# Shaping a nanobody interface against a DUF6973 protein

The starting design was a 116-residue nanobody seated against a largely helical surface of a DUF6973 domain-containing protein from Flavobacteriaceae. All structures and outcomes described here came from computation, not experiment.

Target sequence: MSVSNQHYGRSHYKNGPANAFRHAFWNYLIAKKCHLISKNKVRALIWSEKITDWHEEAFQNRELARKMDLHNNEVGRFIFLKYSSYAKNEVINILKQMTRASSKVDSNSNFANFKNKLVHIIDE

Starting nanobody: EVQLVESGGGLVQPGRSLTLSCAASGFTSIIYVMGWYRQAPGKQRELVAAIIFGFPSYADSVKGRFTISRDNAKNSIYLQMNSLRPEDTALYYCAALDIDSSRNYWGQGTQVTVSS

Computed backbone of the complex, before any changes:
Amino acid sequence: MSVSNQHYGRSHYKNGPANAFRHAFWNYLIAKKCHLISKNKVRALIWSEKITDWHEEAFQNRELARKMDLHNNEVGRFIFLKYSSYAKNEVINILKQMTRASSKVDSNSNFANFKNKLVHIIDE
Amino acid sequence: EVQLVESGGGLVQPGRSLTLSCAASGFTSIIYVMGWYRQAPGKQRELVAAIIFGFPSYADSVKGRFTISRDNAKNSIYLQMNSLRPEDTALYYCAALDIDSSRNYWGQGTQVTVSS
């Protein structure tokens, strides 16, 4: 995944549905790795949240973009929980479908309305 | 005793390159989350690059110019800094997050000065 990824995104890719996919999938992968090490799903969720929160705080994003990224990170952890027994390619397909159904949000949006659904700021 | 020791800083001209190194010691387990921060005079400390389970990420200001890498066998990370600019002038710190204890660890920093 990371080898084929173009990490040098243009600004129009940072806040769109593709960014939502990357955040959710990244969190799913981090949670899976944490689970492999800890052998405990609850600890895997706790560890993965700490790691990705550390990353989000460090990059000082705009408030709306940060809320979007934290939201999509949480969706990725939900996907880990729900589909932990699925193969990685099955999860990728699920996330692709969710990405197509991602909802556009702005500073007035109530993110609670999008629980377990991906969101984005800029349509691709 | 947990220690992060940075090296490789110095004075360079704009457009030149430097490689920073960070050696980690005293950890009782593998550290999966490490990164580089920088602090310019009068500014807040900011994350420059991180490597998490081998996956790198970068601040927008350094993408395409800096590359973070890791030697898993030594718990060491590196920052290759190319095309340096005066605004890259800062004290560069190595950081690690021990996910089990939730403790952040910091090195003492290595100075990078980009000036003609």

Numbering runs sequentially along each chain and follows no antibody scheme. In CDR2, F53 lay among target I30, K33, C34, I37 and I51, while S57 hydrogen-bonded to target H55. CDR3 covered target W47, K50, I51 and W54, and CDR1 reached target I37, I51 and W54. Framework side chains met target W54, A58 and F59, and binder D60 formed a salt bridge with target K14.

## 1. I31L/P56T

Neither I31 in CDR1 nor P56 in CDR2 had a steady partner on the target. The I31L/P56T candidate was predicted to gain affinity and became the parent sequence, the base for further mutations. L31 rested on target W47 and binder F55 reached target I30, while T56 made no lasting contact. Added packing or a loop freed of proline could have helped, but the mutations were not separated.

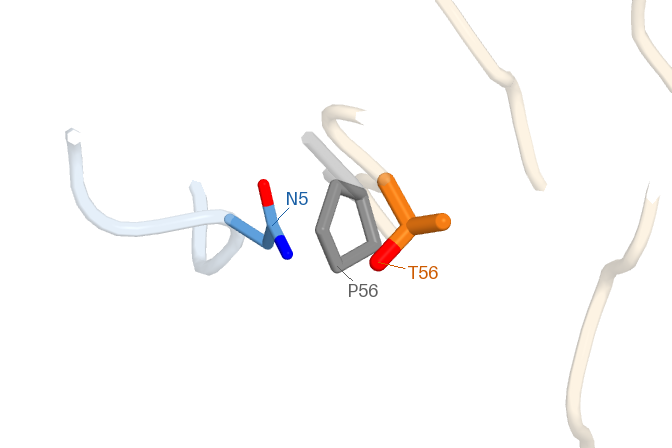
P56T near target N5, with the old side chain in gray, the new one in orange and the target in blue. Each close-up shows one of several predicted models, with close polar atoms joined by dashes; the description keeps to bonds found in a majority of the models.

## 2. F53K

F53K replaced the ring lying against target K33, C34, I37 and I51. Compared with the parent sequence, it showed a large loss of predicted affinity. No reliable pose emerged, plausibly because a charge was ill suited to this mostly nonpolar patch, particularly beside another lysine.

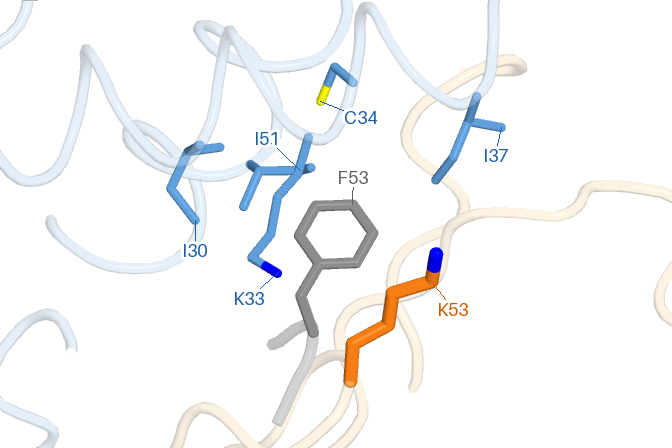
F53K laid onto the parent pose, with target I30, K33, C34, I37 and I51.

## 3. I99W

I99W enlarged a CDR3 side chain that touched target W47 and I51. The calculations indicated little effect on complex formation, and the parent sequence was kept. The indole also reached target C34 and I37, but binder L31 left target W47 and binder N104 lost a hydrogen bond to target W54. Gains and losses may have cancelled.

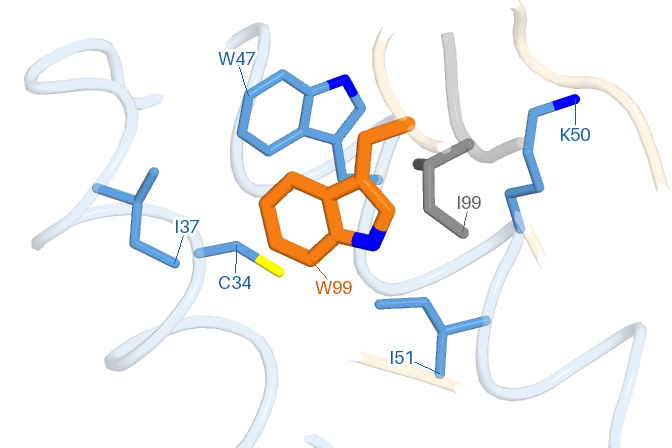
I99W among target C34, I37, W47, K50 and I51.

## 4. F55R

F55R changed a CDR2 ring that lay on target V3, I30 and K33. The prediction placed it below the parent sequence. Arginine only grazed target M1, W26 and L29, and CDR3 lost hydrogen bonds to target K50 and W54. A charged group was probably a poor substitute for nonpolar packing here.

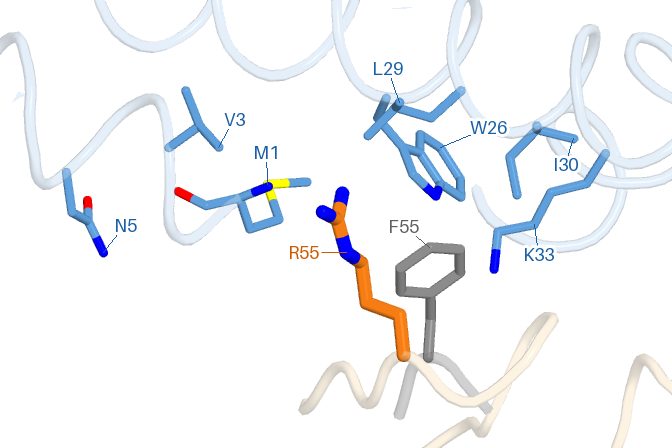
F55R with target M1, V3, W26, L29, I30 and K33.

## 5. I52N

I52N put an amide where isoleucine had contacted target W26, I30 and I51. This CDR2 mutation weakened predicted binding. The pose was too uncertain to read, though burying a polar group among these hydrophobic residues would likely be costly.

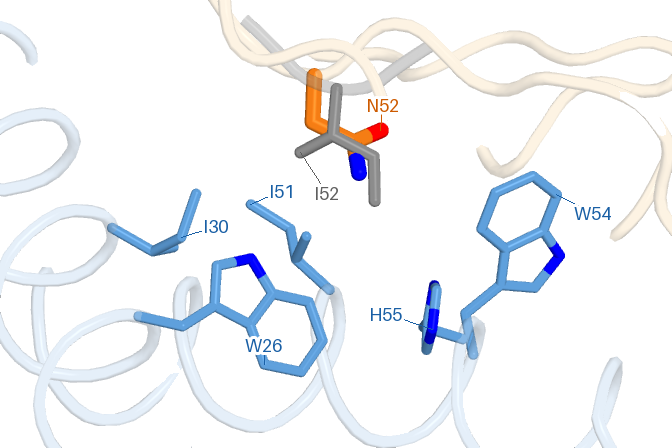
I52N near target W26, I30, I51, W54 and H55.

## 6. S57R/Y58T

Binder S57 hydrogen-bonded to target H55, whereas Y58 had no consistent contact. The S57R/Y58T candidate was expected to keep roughly the same affinity and was not carried forward. R57 lay along target H55 and F59 and formed a salt bridge with target E56, while T58 brushed target F59. These additions may only have offset losses that included the serine's hydrogen bond.

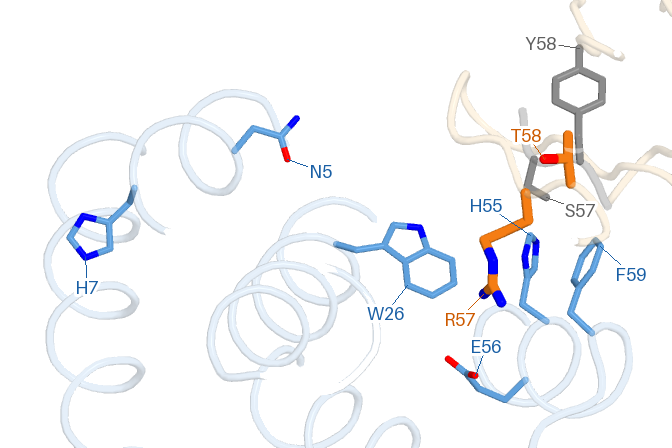
S57R/Y58T with target W26, H55, E56 and F59.

## 7. F55W/S57T

F55W/S57T enlarged both the ring on target V3, I30 and K33 and the serine bonded to target H55. Relative to the parent sequence, computed affinity hardly changed, so neither mutation was retained. W55 covered target L29, I30 and K33, and T57 preserved the hydrogen bond. Both substitutions apparently conserved the useful chemistry.

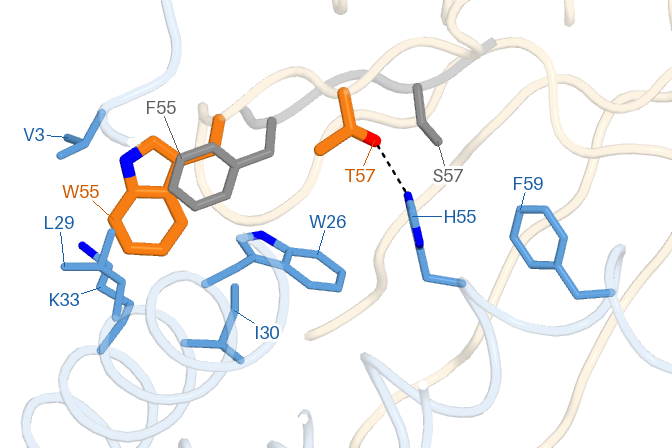
F55W/S57T beside target V3, L29, I30, K33 and H55.

## 8. L31Q

L31Q replaced the leucine resting on target W47. It was calculated to be about neutral toward complex formation, and leucine stayed. Q31 found no steady partner, which suggested that the leucine's contact contributed little and might not explain the first candidate's gain.

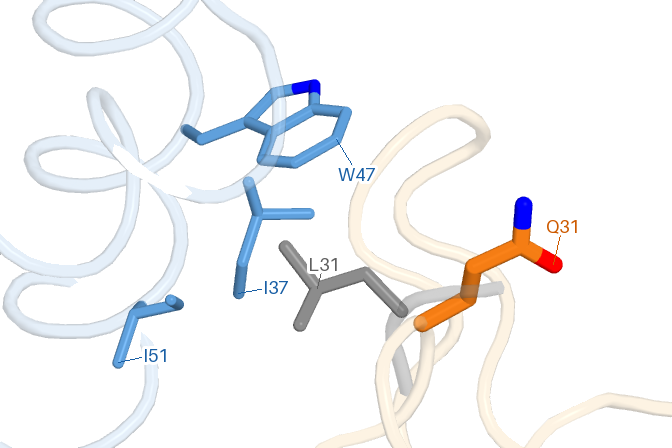
L31Q near target I37, W47 and I51.

## 9. F55L

F55L exchanged the ring on target V3, I30 and K33 for an aliphatic side chain. Modelling put it about level with the parent sequence, which was kept. L55 settled against target L29, I30 and K33, so hydrophobic character seemed to matter more here than aromaticity.

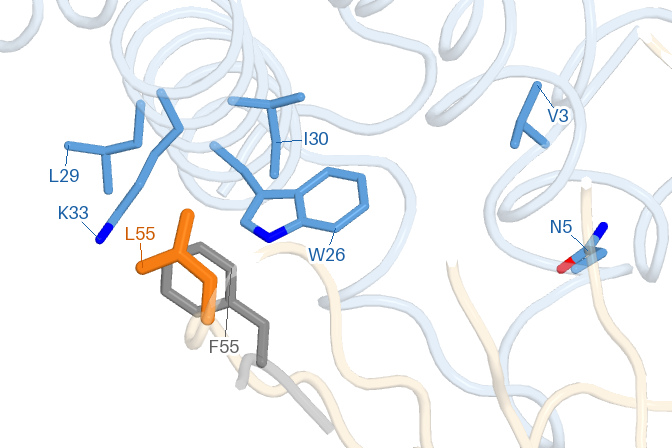
F55L with target V3, W26, L29, I30 and K33.

## 10. F53P/Y58P

Prolines replaced F53, which touched target K33, C34, I37 and I51, and Y58, which had no stable contact. Together they greatly weakened predicted binding, leaving no trustworthy pose. Loss of the F53 ring, distortion of the CDR2 backbone or both could have been responsible.

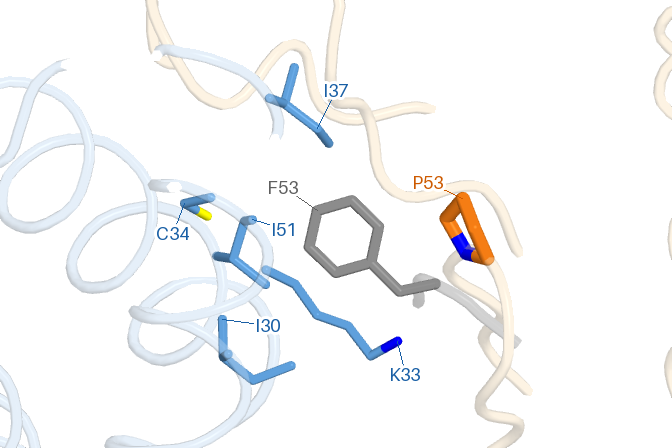
F53P laid onto the parent pose, with target I30, K33, C34, I37 and I51.

## 11. S57Y

S57Y placed an aromatic ring where serine bonded to target H55. The candidate was predicted to lose much of its affinity and could not be positioned with confidence. Since the long but flexible arginine had been tolerated alongside Y58T, the trouble was probably tyrosine's rigid bulk.

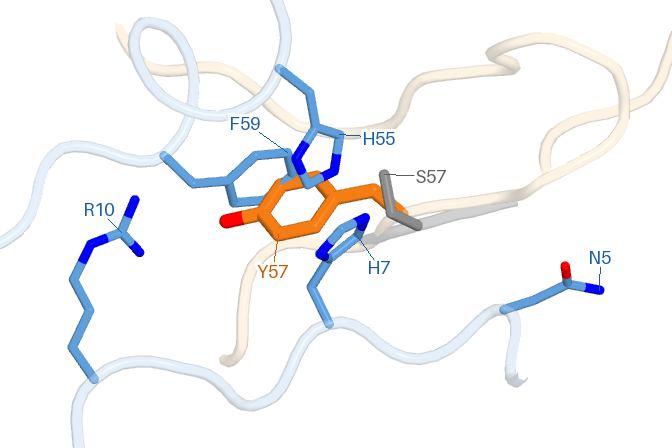
S57Y laid onto the parent pose, near target N5, H7, R10, H55 and F59.

## 12. L97Y

L97Y altered the CDR3 leucine lying on target W54. Against the parent sequence it showed a large gain in predicted affinity, and it became the new parent. Y97 kept the same partner, while binder F55 picked up target W26 and binder I99 picked up target K50. A flat ring may have matched the tryptophan better and helped the loops settle.

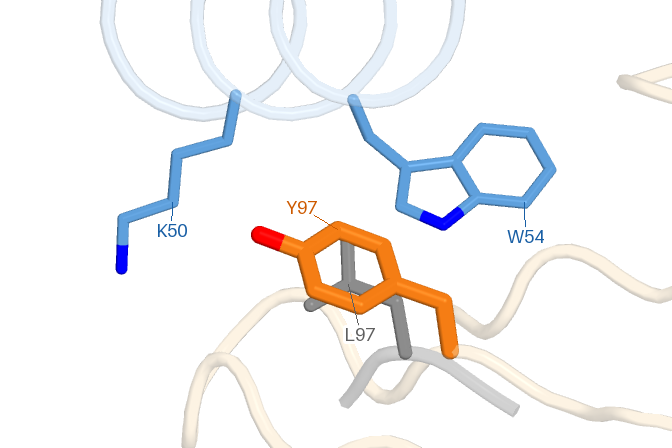
L97Y beside target K50 and W54.

## 13. V33Y/F55V

V33Y/F55V enlarged a valine on target I51 and W54 and removed the ring now touching target W26, L29 and I30. The calculations indicated that the pair strongly disfavored complex formation. Y33 added a hydrogen bond to target H55 and V55 met target L29, I30 and K33, but the nanobody shifted, and its A50 lost target W54. Crowding by tyrosine was a plausible cause, although neither mutation was tested alone.

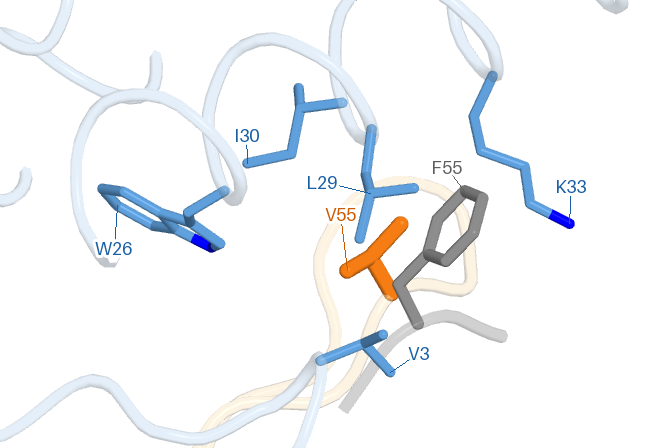
F55V with the old binder laid onto the new pose, near target W26, L29, I30 and K33.

## 14. V33S/N104Y

Binder V33 sat on target I51 and W54, and N104 only skimmed that tryptophan. V33S/N104Y ranked below the parent sequence in the prediction. Y104 hydrogen-bonded to target W54, while S33 kept target W54 but lost I51. Reduced nonpolar cover may have outweighed the new bond, though either mutation could have contributed.

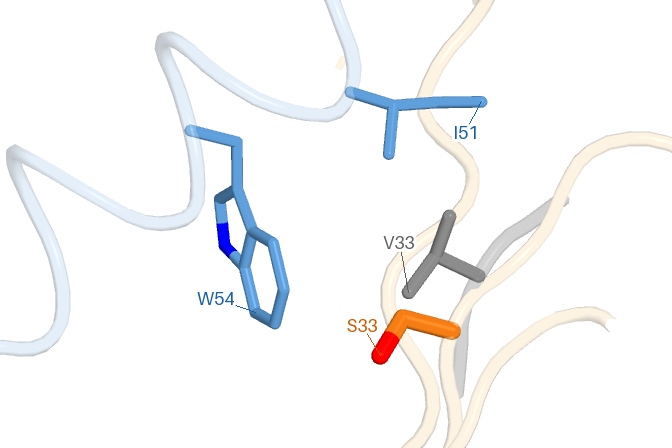
V33S against target I51 and W54.

## 15. F55L/A59K

F55L/A59K changed the ring on target W26, L29 and I30 and an alanine just reaching target F59. These CDR2 mutations left predicted binding much as it was and were not adopted. L55 held only target L29, and K59 remained marginal to target F59. Leucine again seemed adequate, and the lysine probably stayed exposed to solvent.

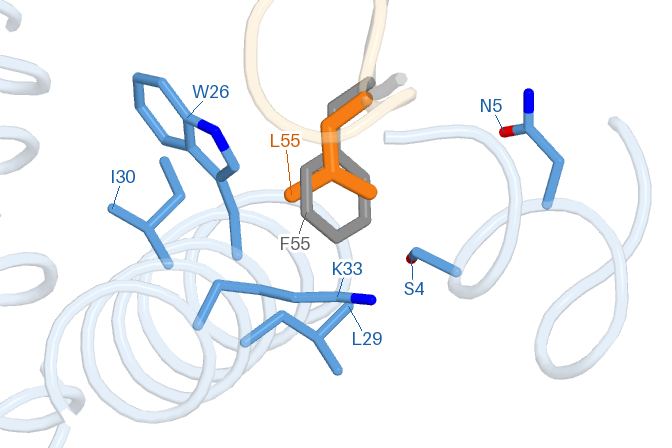
F55L near target W26, L29, I30 and K33.

## 16. I30M

Binder I30, in CDR1, made only glancing contact with target I37. The I30M candidate was expected to bind about as well as the parent sequence, which stayed in place. Methionine reached target W47, but losses elsewhere, including binder V33 on target I51, may have balanced that gain.

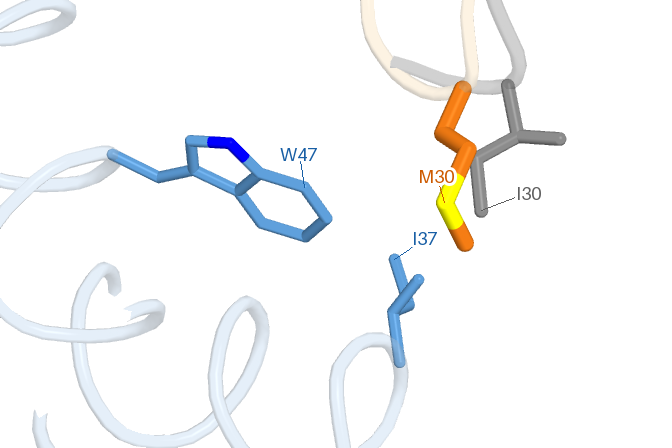
I30M beside target I37 and W47.

## 17. F55E

F55E put a carboxylate in place of the ring on target W26, L29 and I30. Compared with the parent sequence, it showed a large loss of computed affinity. E55 touched target I30 and formed a salt bridge with target K33, but the pose moved. The ion pair apparently could not repay the cost of bringing charge onto a hydrophobic surface.

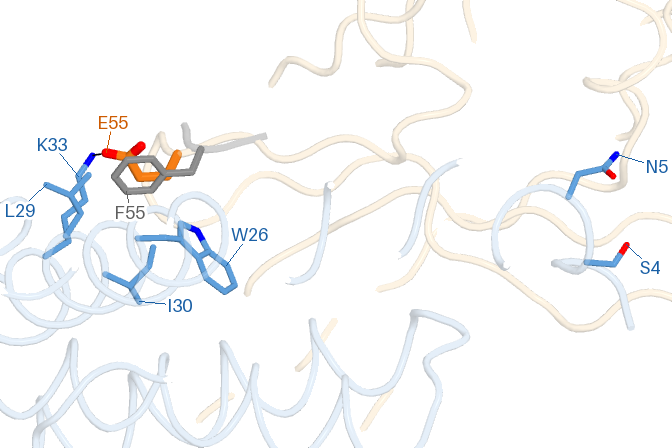
F55E with target W26, L29, I30 and K33.

## 18. I99V

I99V removed one carbon from a residue that touched target W47, K50 and I51 and made a backbone hydrogen bond to that lysine. The calculations indicated that it favored complex formation, and it became the parent sequence. V99 kept all these interactions, and binder D100 gained a backbone hydrogen bond to target K50, although CDR2 lost some packing on target W26 and I30. CDR3 may have seated more comfortably, but tryptophan's neutrality in an earlier parent argued against a simple size rule.

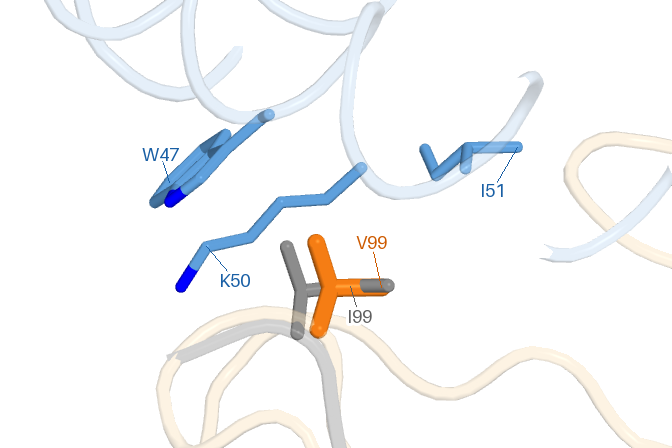
I99V against target W47, K50 and I51.

## What this target wants from a binder

The best design carried I31L/P56T/L97Y/I99V. Its predicted binding was far better than that of the start, and its interface was modelled with confidence.

Final nanobody: EVQLVESGGGLVQPGRSLTLSCAASGFTSILYVMGWYRQAPGKQRELVAAIIFGFTSYADSVKGRFTISRDNAKNSIYLQMNSLRPEDTALYYCAAYDVDSSRNYWGQGTQVTVSS

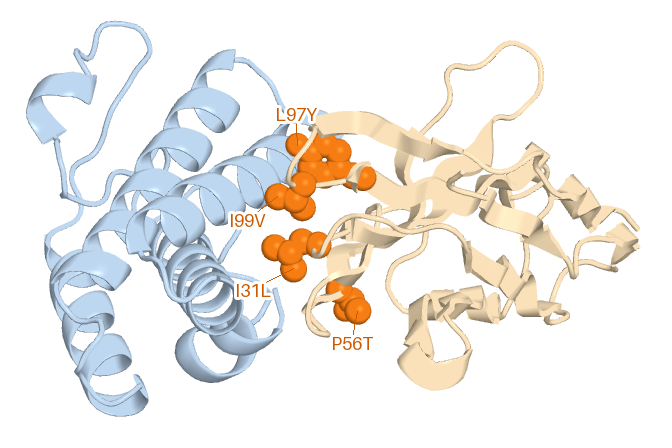
The final complex, with the target in pale blue, the binder in pale orange and the I31L/P56T/L97Y/I99V side chains as orange spheres.

The predictions favored hydrophobic cover of the target's helices, supported by hydrogen bonds to target K50 and H55. In CDR3, they preferred tyrosine at 97 against target W54 and valine at 99 against target W47, K50 and I51. In CDR2, they favored isoleucine at 52 on target I51, phenylalanine at 53 on target K33, C34 and I37, and a sizeable nonpolar side chain at 55 near target L29 and I30. A small hydroxyl residue at binder position 57 suited target H55. Valine at 33 appeared worth keeping, though only paired mutations tested it, while binder positions 30 and 31 were more forgiving.

The changes to avoid were lysine at binder position 53, either charge at 55, a polar amide at 52, a bulky ring at 57 and paired prolines at 53 and 58. An extra salt bridge or hydrogen bond did not rescue predicted binding when the surrounding nonpolar packing was disturbed.